# Reading a minibinder interface through its edits

The starting design is a 67-residue minibinder with three helices, set against a DUF2262 domain-containing protein. Its first helix runs across the target's surface, the loop after its second helix pairs backbone to backbone with a target strand, and its third helix lies beside that strand.

Target sequence: MFEEFYEMYEPEEQEVVALINRCIGGGYNNKGGFWQMTVVTLGMVFCDTGKVTTKEERLEWPVTDEERNSDKGWGRFQSEQICRLKIRRMKEEWAQNLMVRPWCISQVVKAHEDCPELQAILDEYHKPVVIQDAVLGELTLDKDHDVFEGEIQWCGKAVLLSLEVNAESKPSWTRARSAAKKLLADCETWDKAMRELAAKELTGLANNWLSQDEENPRNPETDPISEEELARRISMTSLSVTSGGSFTAWFDCDEMFTDHAVTVYGSLKKGLKTANIEG

Starting binder: MSSEDVFDQILKELYREYKHIKSEEARRALLQRYAEELEEAYKEILGMDITFTAEDQLRAVESRFGR

Folding the sequences together gives this model.
Amino acid sequence: MFEEFYEMYEPEEQEVVALINRCIGGGYNNKGGFWQMTVVTLGMVFCDTGKVTTKEERLEWPVTDEERNSDKGWGRFQSEQICRLKIRRMKEEWAQNLMVRPWCISQVVKAHEDCPELQAILDEYHKPVVIQDAVLGELTLDKDHDVFEGEIQWCGKAVLLSLEVNAESKPSWTRARSAAKKLLADCETWDKAMRELAAKELTGLANNWLSQDEENPRNPETDPISEEELARRISMTSLSVTSGGSFTAWFDCDEMFTDHAVTVYGSLKKGLKTANIEG
Amino acid sequence: MSSEDVFDQILKELYREYKHIKSEEARRALLQRYAEELEEAYKEILGMDITFTAEDQLRAVESRFGR
């Protein structure tokens, strides 16, 4: 029935106790004609050796169309559930040229099991991580979203800061902080360039929206929004920076695009790239 | 970046854009675009021909980031 799926996995079962993070996948396997479901773990104990890992593992299983939206598919596991499973490693020949080597779930042995080792991992996962950055201020890690959150003064205005990181990689924290500091150190130059790019790319669209708004007394044919006006009216609300040095600035649009935001995307290496509306 | 990070990175990028969009049509278009990106990642990283729907991406985002 699911022969195409299980063919990718070693026949040998291993028994584990797993701390489930979330179900993150459900897709249709076109070759086999079934849905594939995926959960990831916060931790796992290999029962034969007693070894414990906090490495994120991918666990997959097949379901039918009818099972997809049931407690056999998307509803099979709950966040932070500790369960006993039998799993099978993907065969090396299938994984040899791939970047990931998942497991399949062959059996849920026990849906709920007390496991002190995994409970300790869960407790540590929930501990707050707060760092004090001399330039960026207080940064709080949201482990669920792999982001540090904070607030900075950008050209004299309080702006929300997000540093997109790998929560398990402190070098990624350092790189994201460094990139944000470089932007902040030259914020007036970056801010001006961001506003100019947004104006260059979006002023035409703003006037198109204005022309379609019959309740607005402003006539874009005689009183258009200029690039200078758009650049002046937008106001940054948040800045998101990755560990690779790319970034997205989010601007309130002063209702020129109703409740949509204006975004400006770029990187430290290549400069500003594009402006869009997001709503 | 480890291979495990690629799939999670796709979801994080989707979530960051999704949370700022209010239009159902724009949300569906975004979810479909990321479904296609995930299809490419499955093919490249796992060698699997998987089709995802916009609904699957919404569920994945809500499952990963909605608690």

All structures and binding outcomes here are predictions, with no measured affinities behind them. Each mutant is built on the current lead, the best design so far, and compared with it.

## The third helix and outlying loops

Arg59→Trp, Ala60→Tyr and Phe65→Leu together rank worse. In the starting binder, Arg59 hydrogen-bonds to target Asn69 and lies against Trp74, Ala60 touches target Ile24, and Phe65 rests on target His145. The mutant cannot be placed reliably. The new rings may crowd the third helix, but no single edit can be blamed.

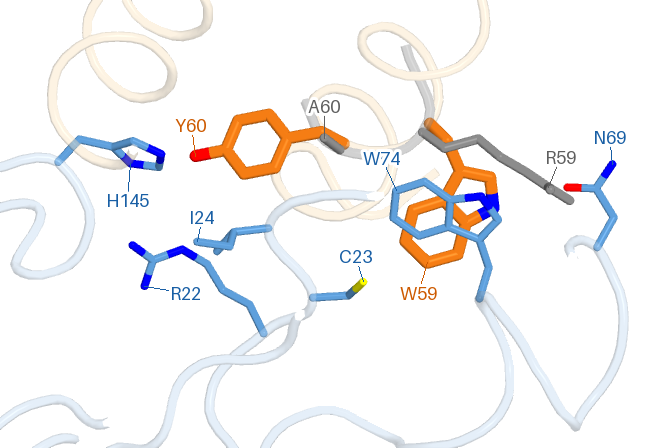
Ala60→Tyr and Arg59→Trp near target Ile24, Asn69 and Trp74, with old side chains gray, new ones orange and target residues blue. Here and below, any dashes link polar atoms that lie close in one sampled model; the discussion ignores those that don't recur across predictions.

With Ile21→Lys, Lys22→Arg and Arg59→Phe, predicted affinity falls. Binder Ile21 and Lys22, in the loop after the first helix, originally touch target Gly279 and Asp259. Phenylalanine cannot reproduce Arg59's hydrogen bond, but this mutant's placement is too uncertain to show what is lost.

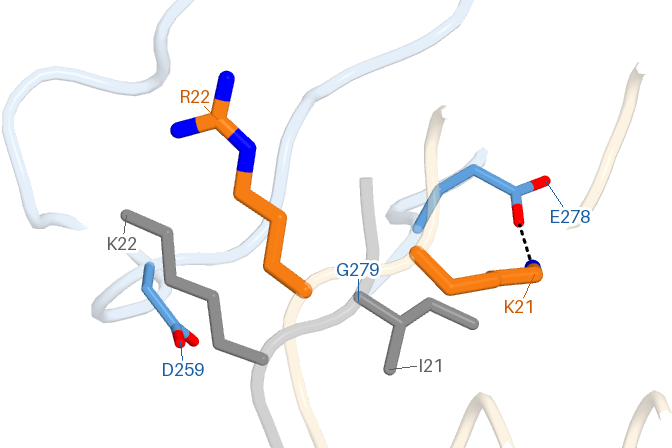
Lys22→Arg and Ile21→Lys beside target Asp259, Glu278 and Gly279.

Asp5→Tyr is predicted to be harmful. This residue near the binder's N-terminus has no consistent target contact in the starting model, and the mutant yields no trustworthy pose, so contacts leave the result unexplained.

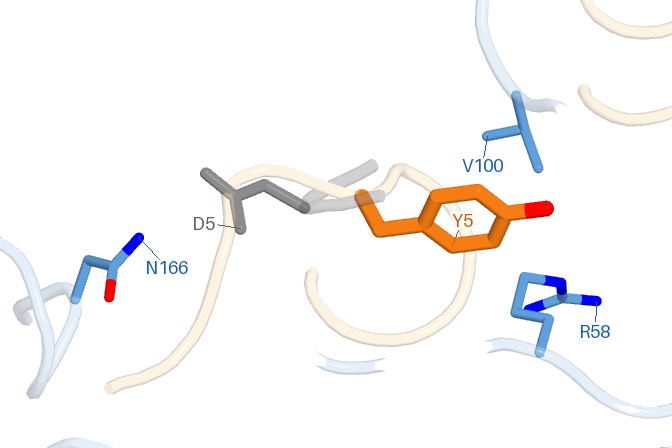
Asp5→Tyr, overlaid on the earlier design's pose, near target Arg58, Val100 and Asn166.

## The strand-pairing loop

Met48→Leu is predicted to be beneficial, and this mutant becomes the current lead. Methionine touches target Met8, while leucine also reaches target Trp94. A branched, less flexible side chain plausibly fits this hydrophobic patch better. Farther away, binder Arg16 gains a hydrogen bond to the backbone of target Asp146, and binder Lys19 forms a salt bridge with target Glu149.

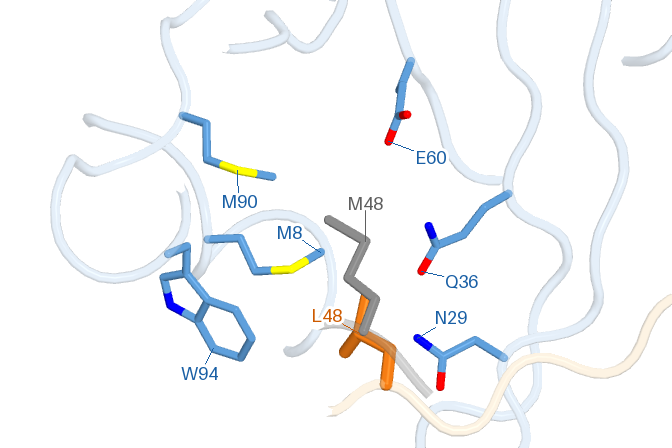
Met48→Leu among target residues including Met8, Met90 and Trp94.

Asp49→Ser ranks worse. Serine keeps the backbone pairing and other hydrogen bonds with target Asn30, but no longer packs against it. That lost fit may matter, as may a new like-charge encounter between binder Asp5 and target Glu56.

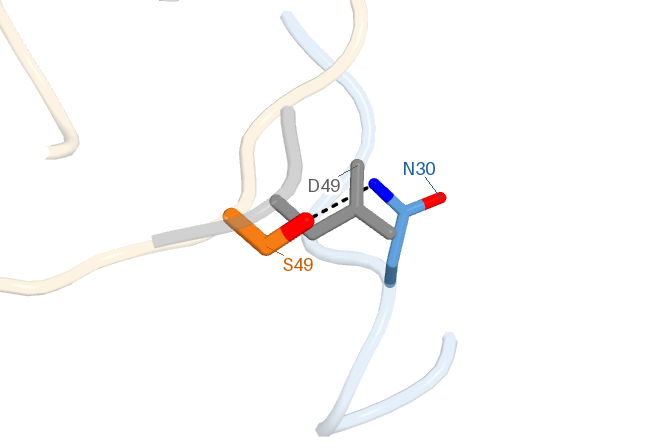
Asp49→Ser next to target Asn30.

## Polar and aromatic contacts along the helices

Predicted affinity falls sharply with Arg16→Asn, Arg59→Tyr and Arg64→His. In the current lead, Arg16 forms a salt bridge with target Glu164 and hydrogen-bonds to the backbone of target His145 and Asp146. Arg59 still meets target Asn69 and Trp74, whereas Arg64 only grazes the target. Short, neutral asparagine seems a poor substitute for Arg16, but the edits are not separated and the mutant has no dependable pose.

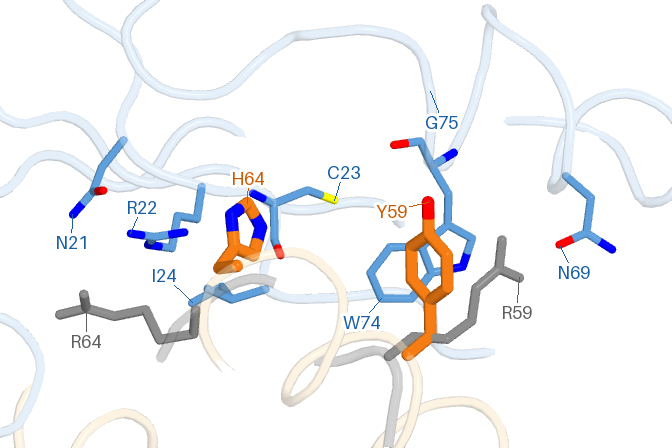
Arg64→His and Arg59→Tyr, overlaid on the earlier design's pose, near target Arg22, Ile24, Asn69 and Trp74.

Asp5→Ser is inferior by the score. In the current lead, Asp5 forms a salt bridge with target Arg58 and touches Val100. Serine keeps only the Val100 contact. Both replacements tried here remove a negative charge, which suggests the charge is useful, although the starting model lacks this bridge.

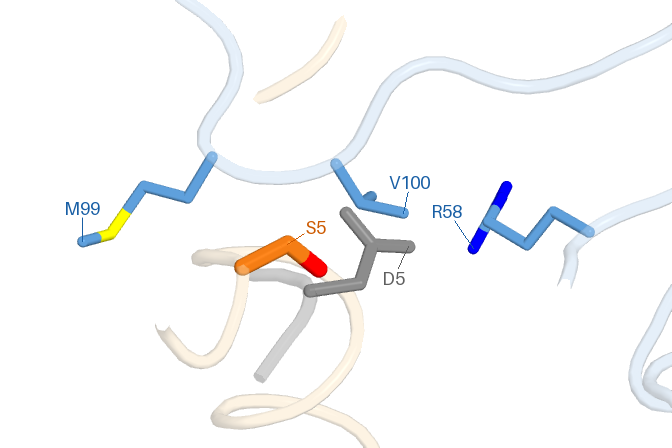
Asp5→Ser near target Arg58, Met99 and Val100.

Tyr42→Phe ranks far worse. The edit removes just a hydroxyl from the second helix, yet the hydrogen bond to target Arg58 disappears and the ring has no lasting target contact. Binder Ala60 also leaves target Ile24. The hydroxyl probably helps hold the binder in position.

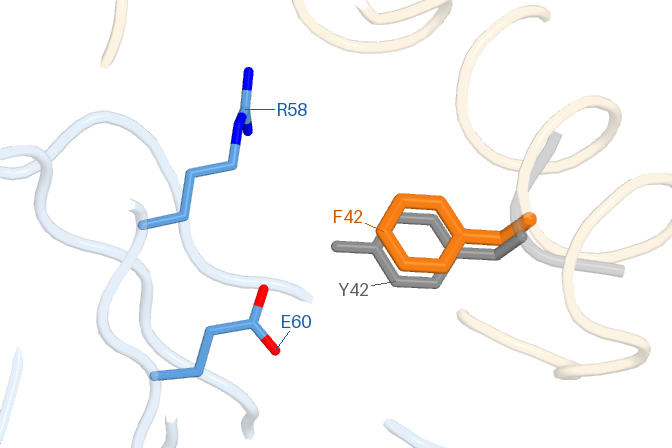
Tyr42→Phe beside target Arg58 and Glu60.

His20→Phe is predicted to be deleterious. Both rings, on the first helix, lie against target Trp250, and phenylalanine also touches target Ser238. The added contact brings no benefit, perhaps because a ring unable to hydrogen-bond is a poor neighbor for serine.

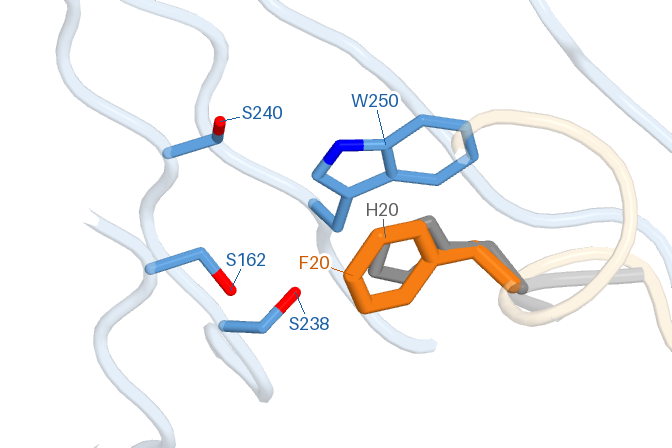
His20→Phe near target Ser162, Ser238, Ser240 and Trp250.

## Packing across the binding face

Predicted affinity rises with Leu11→Tyr, Ile45→Leu and Ser63→Gln, and all three are carried into the current lead. On the first helix, Tyr11 keeps leucine's contact with target Ile24 and adds a hydrogen bond to its backbone. On the second, Leu45 touches target Asn97 and Leu98, as isoleucine did. On the third, Gln63 packs against target Cys23 in place of serine's hydrogen bond to that backbone. Elsewhere, binder Arg16, Ser23 and Leu46 gain contacts with target Val147, His260 and Met90, respectively. Tyrosine's combination of packing and bonding is an appealing explanation, but the credit belongs to the group.

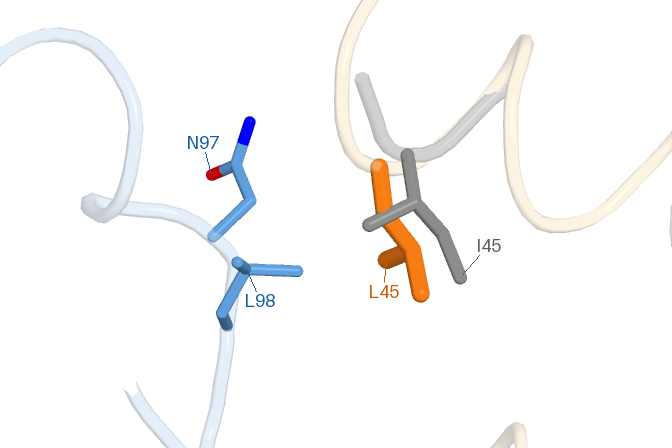
Ile45→Leu against target Asn97 and Leu98.

The mutant with Arg16→Val, Leu46→Ala and Glu55→Lys is far inferior by the score. Val16 loses arginine's backbone hydrogen bonds and its bridge to target Glu164. Ala46 gives up leucine's packing on target Met90 and Leu98. Lys55 reverses the charge that paired with target Arg68 and finds no stable partner. Any of these losses could contribute.

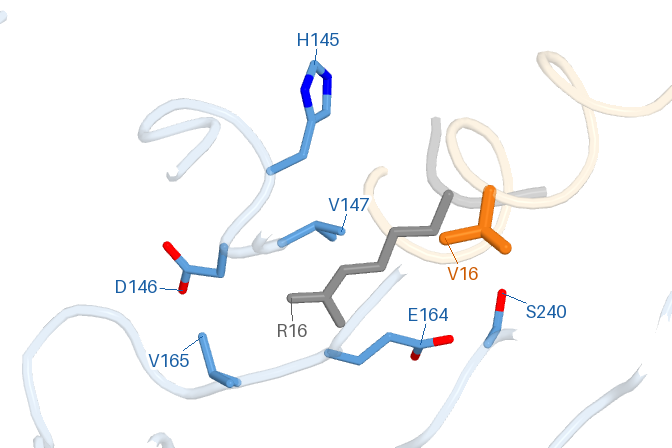
Arg16→Val near target His145, Asp146, Val147 and Glu164.

His20→Asn, Leu45→Asn and Asp49→Phe are jointly predicted to be harmful. In the current lead, His20 hydrogen-bonds to target Ser238 and Ser240. Asn20 retains the Ser238 bond and Trp250 packing but misses Ser240. Polar Asn45 merely brushes target Asn97 and Leu98, and Phe49 keeps only its backbone bonds to target Asn30. The cost may be spread across all three sites.

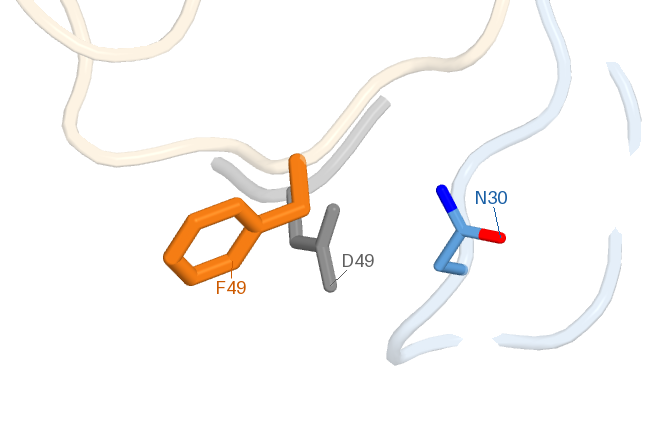
Asp49→Phe next to target Asn30.

Tyr42→Phe, Leu48→Phe and Ala60→Glu rank much worse, with no reliable placement. Phe42 cannot bond to target Arg58, Phe48 may crowd target Met8 and Trp94, and Glu60 puts a charge where alanine met target Ile24. Since Tyr42→Phe was very costly alone, this mutant says little about the other edits.

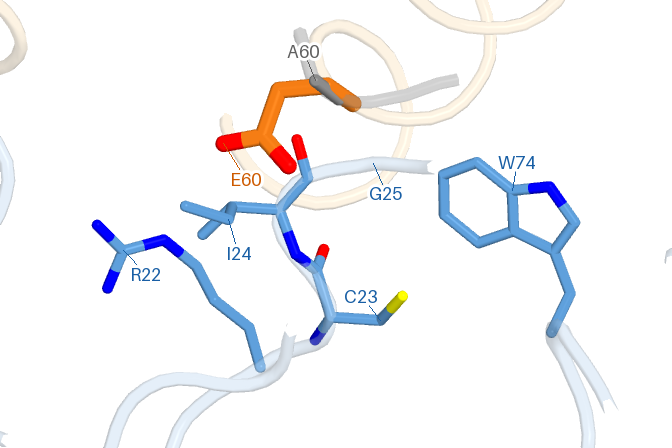
Ala60→Glu near target Arg22, Cys23, Ile24, Gly25 and Trp74.

## The interface rim and first helix

Arg59→Lys is predicted to be neutral, so the current lead keeps arginine. Lysine preserves the hydrogen bond to target Asn69 and the packing on Trp74, suggesting that either long, positive side chain can serve. The aromatic replacements all came with other edits, so their own cost remains unknown.

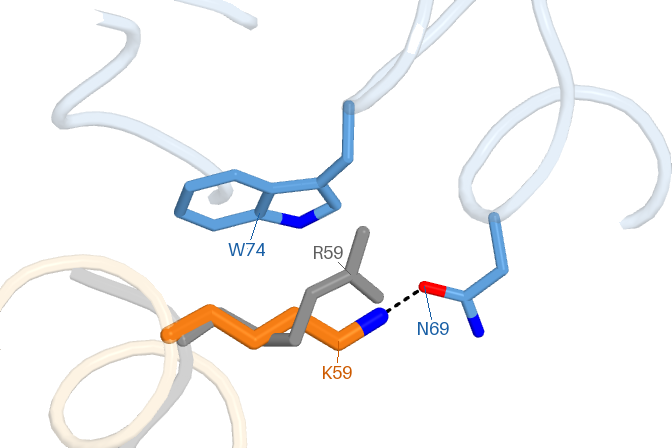
Arg59→Lys beside target Asn69 and Trp74.

With Tyr15→Arg, predicted affinity drops. Tyrosine hydrogen-bonds to target Asp142 and rests on His145. Arginine keeps that packing, hydrogen-bonds to His145 and forms salt bridges with target Asp142 and Glu149. However, neighboring binder Arg16 loses its backbone bonds to target His145 and Asp146 and its contact with Val147. The new bridges apparently fail to repay that disruption.

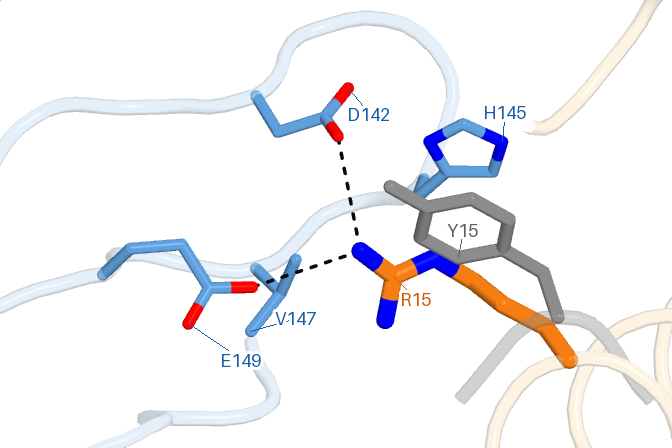
Tyr15→Arg among target Asp142, His145, Val147 and Glu149.

Glu4→Gly is predicted to be harmless but no improvement, and is not kept. Both residues only skim target Met99, so this side chain probably contributes little. New backbone bonds from binder Met1 and Ser2 to target Glu168 bring no net gain.

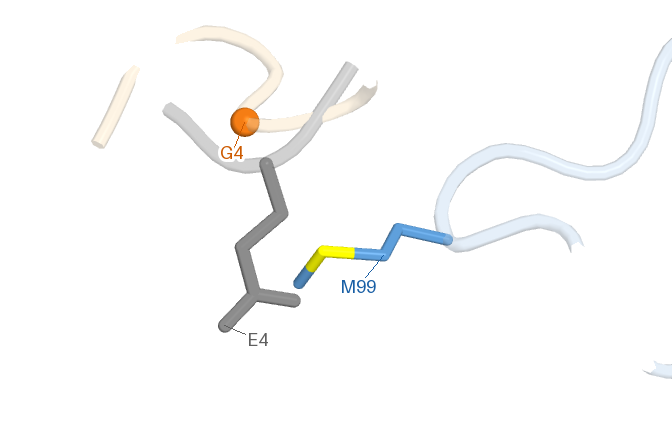
Glu4→Gly near target Met99.

Ser23→Asn ranks about the same, leaving the current lead unchanged. Both small polar residues hydrogen-bond to and pack against target Asp259 and His260, which likely makes them interchangeable in this binder loop.

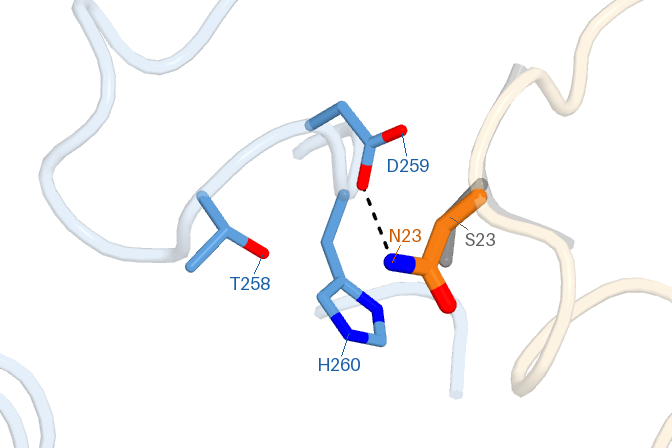
Ser23→Asn beside target Thr258, Asp259 and His260.

## What the target favors

The best design carries Leu11→Tyr, Ile45→Leu, Met48→Leu and Ser63→Gln. It ranks far better than the start, and its interface is predicted with confidence.

Final binder: MSSEDVFDQIYKELYREYKHIKSEEARRALLQRYAEELEEAYKELLGLDITFTAEDQLRAVEQRFGR

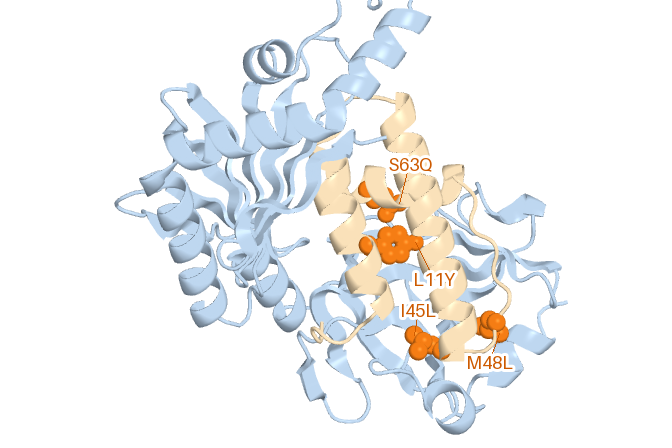
The final complex, with the target pale blue, the binder pale orange and side chains that differ from the start as orange spheres.

The predictions favor a binder whose residues 49 and 51 pair with the backbone of target Asn30 and Tyr28, with aspartate at 49 and hydrophobic packing nearby. Leucine at binder position 48 suits target Met8 and Trp94. Leucines at 45 and 46 cover the patch around target Leu98, though their support comes from combined edits, as does that for Tyr11 and Gln63.

Among polar contacts, the clearest predicted preference is for tyrosine at 42, with its hydroxyl on target Arg58. The models also favor aspartate at 5, tyrosine at 15 and histidine at 20. Arg16 reaching target Glu164 and the nearby backbone appears central, although it is never edited alone. Position 59 accepts arginine or lysine, 23 accepts serine or asparagine, and 4 tolerates glycine.

The predictions argue against removing the Tyr42 hydroxyl, placing a nonpolar ring at 20, or adding salt bridges at 15 at the expense of Arg16's contacts. More tentatively, they discourage small or polar residues at 45 and 46, bulk or charge at 60, and a positive charge at 55 facing target Arg68.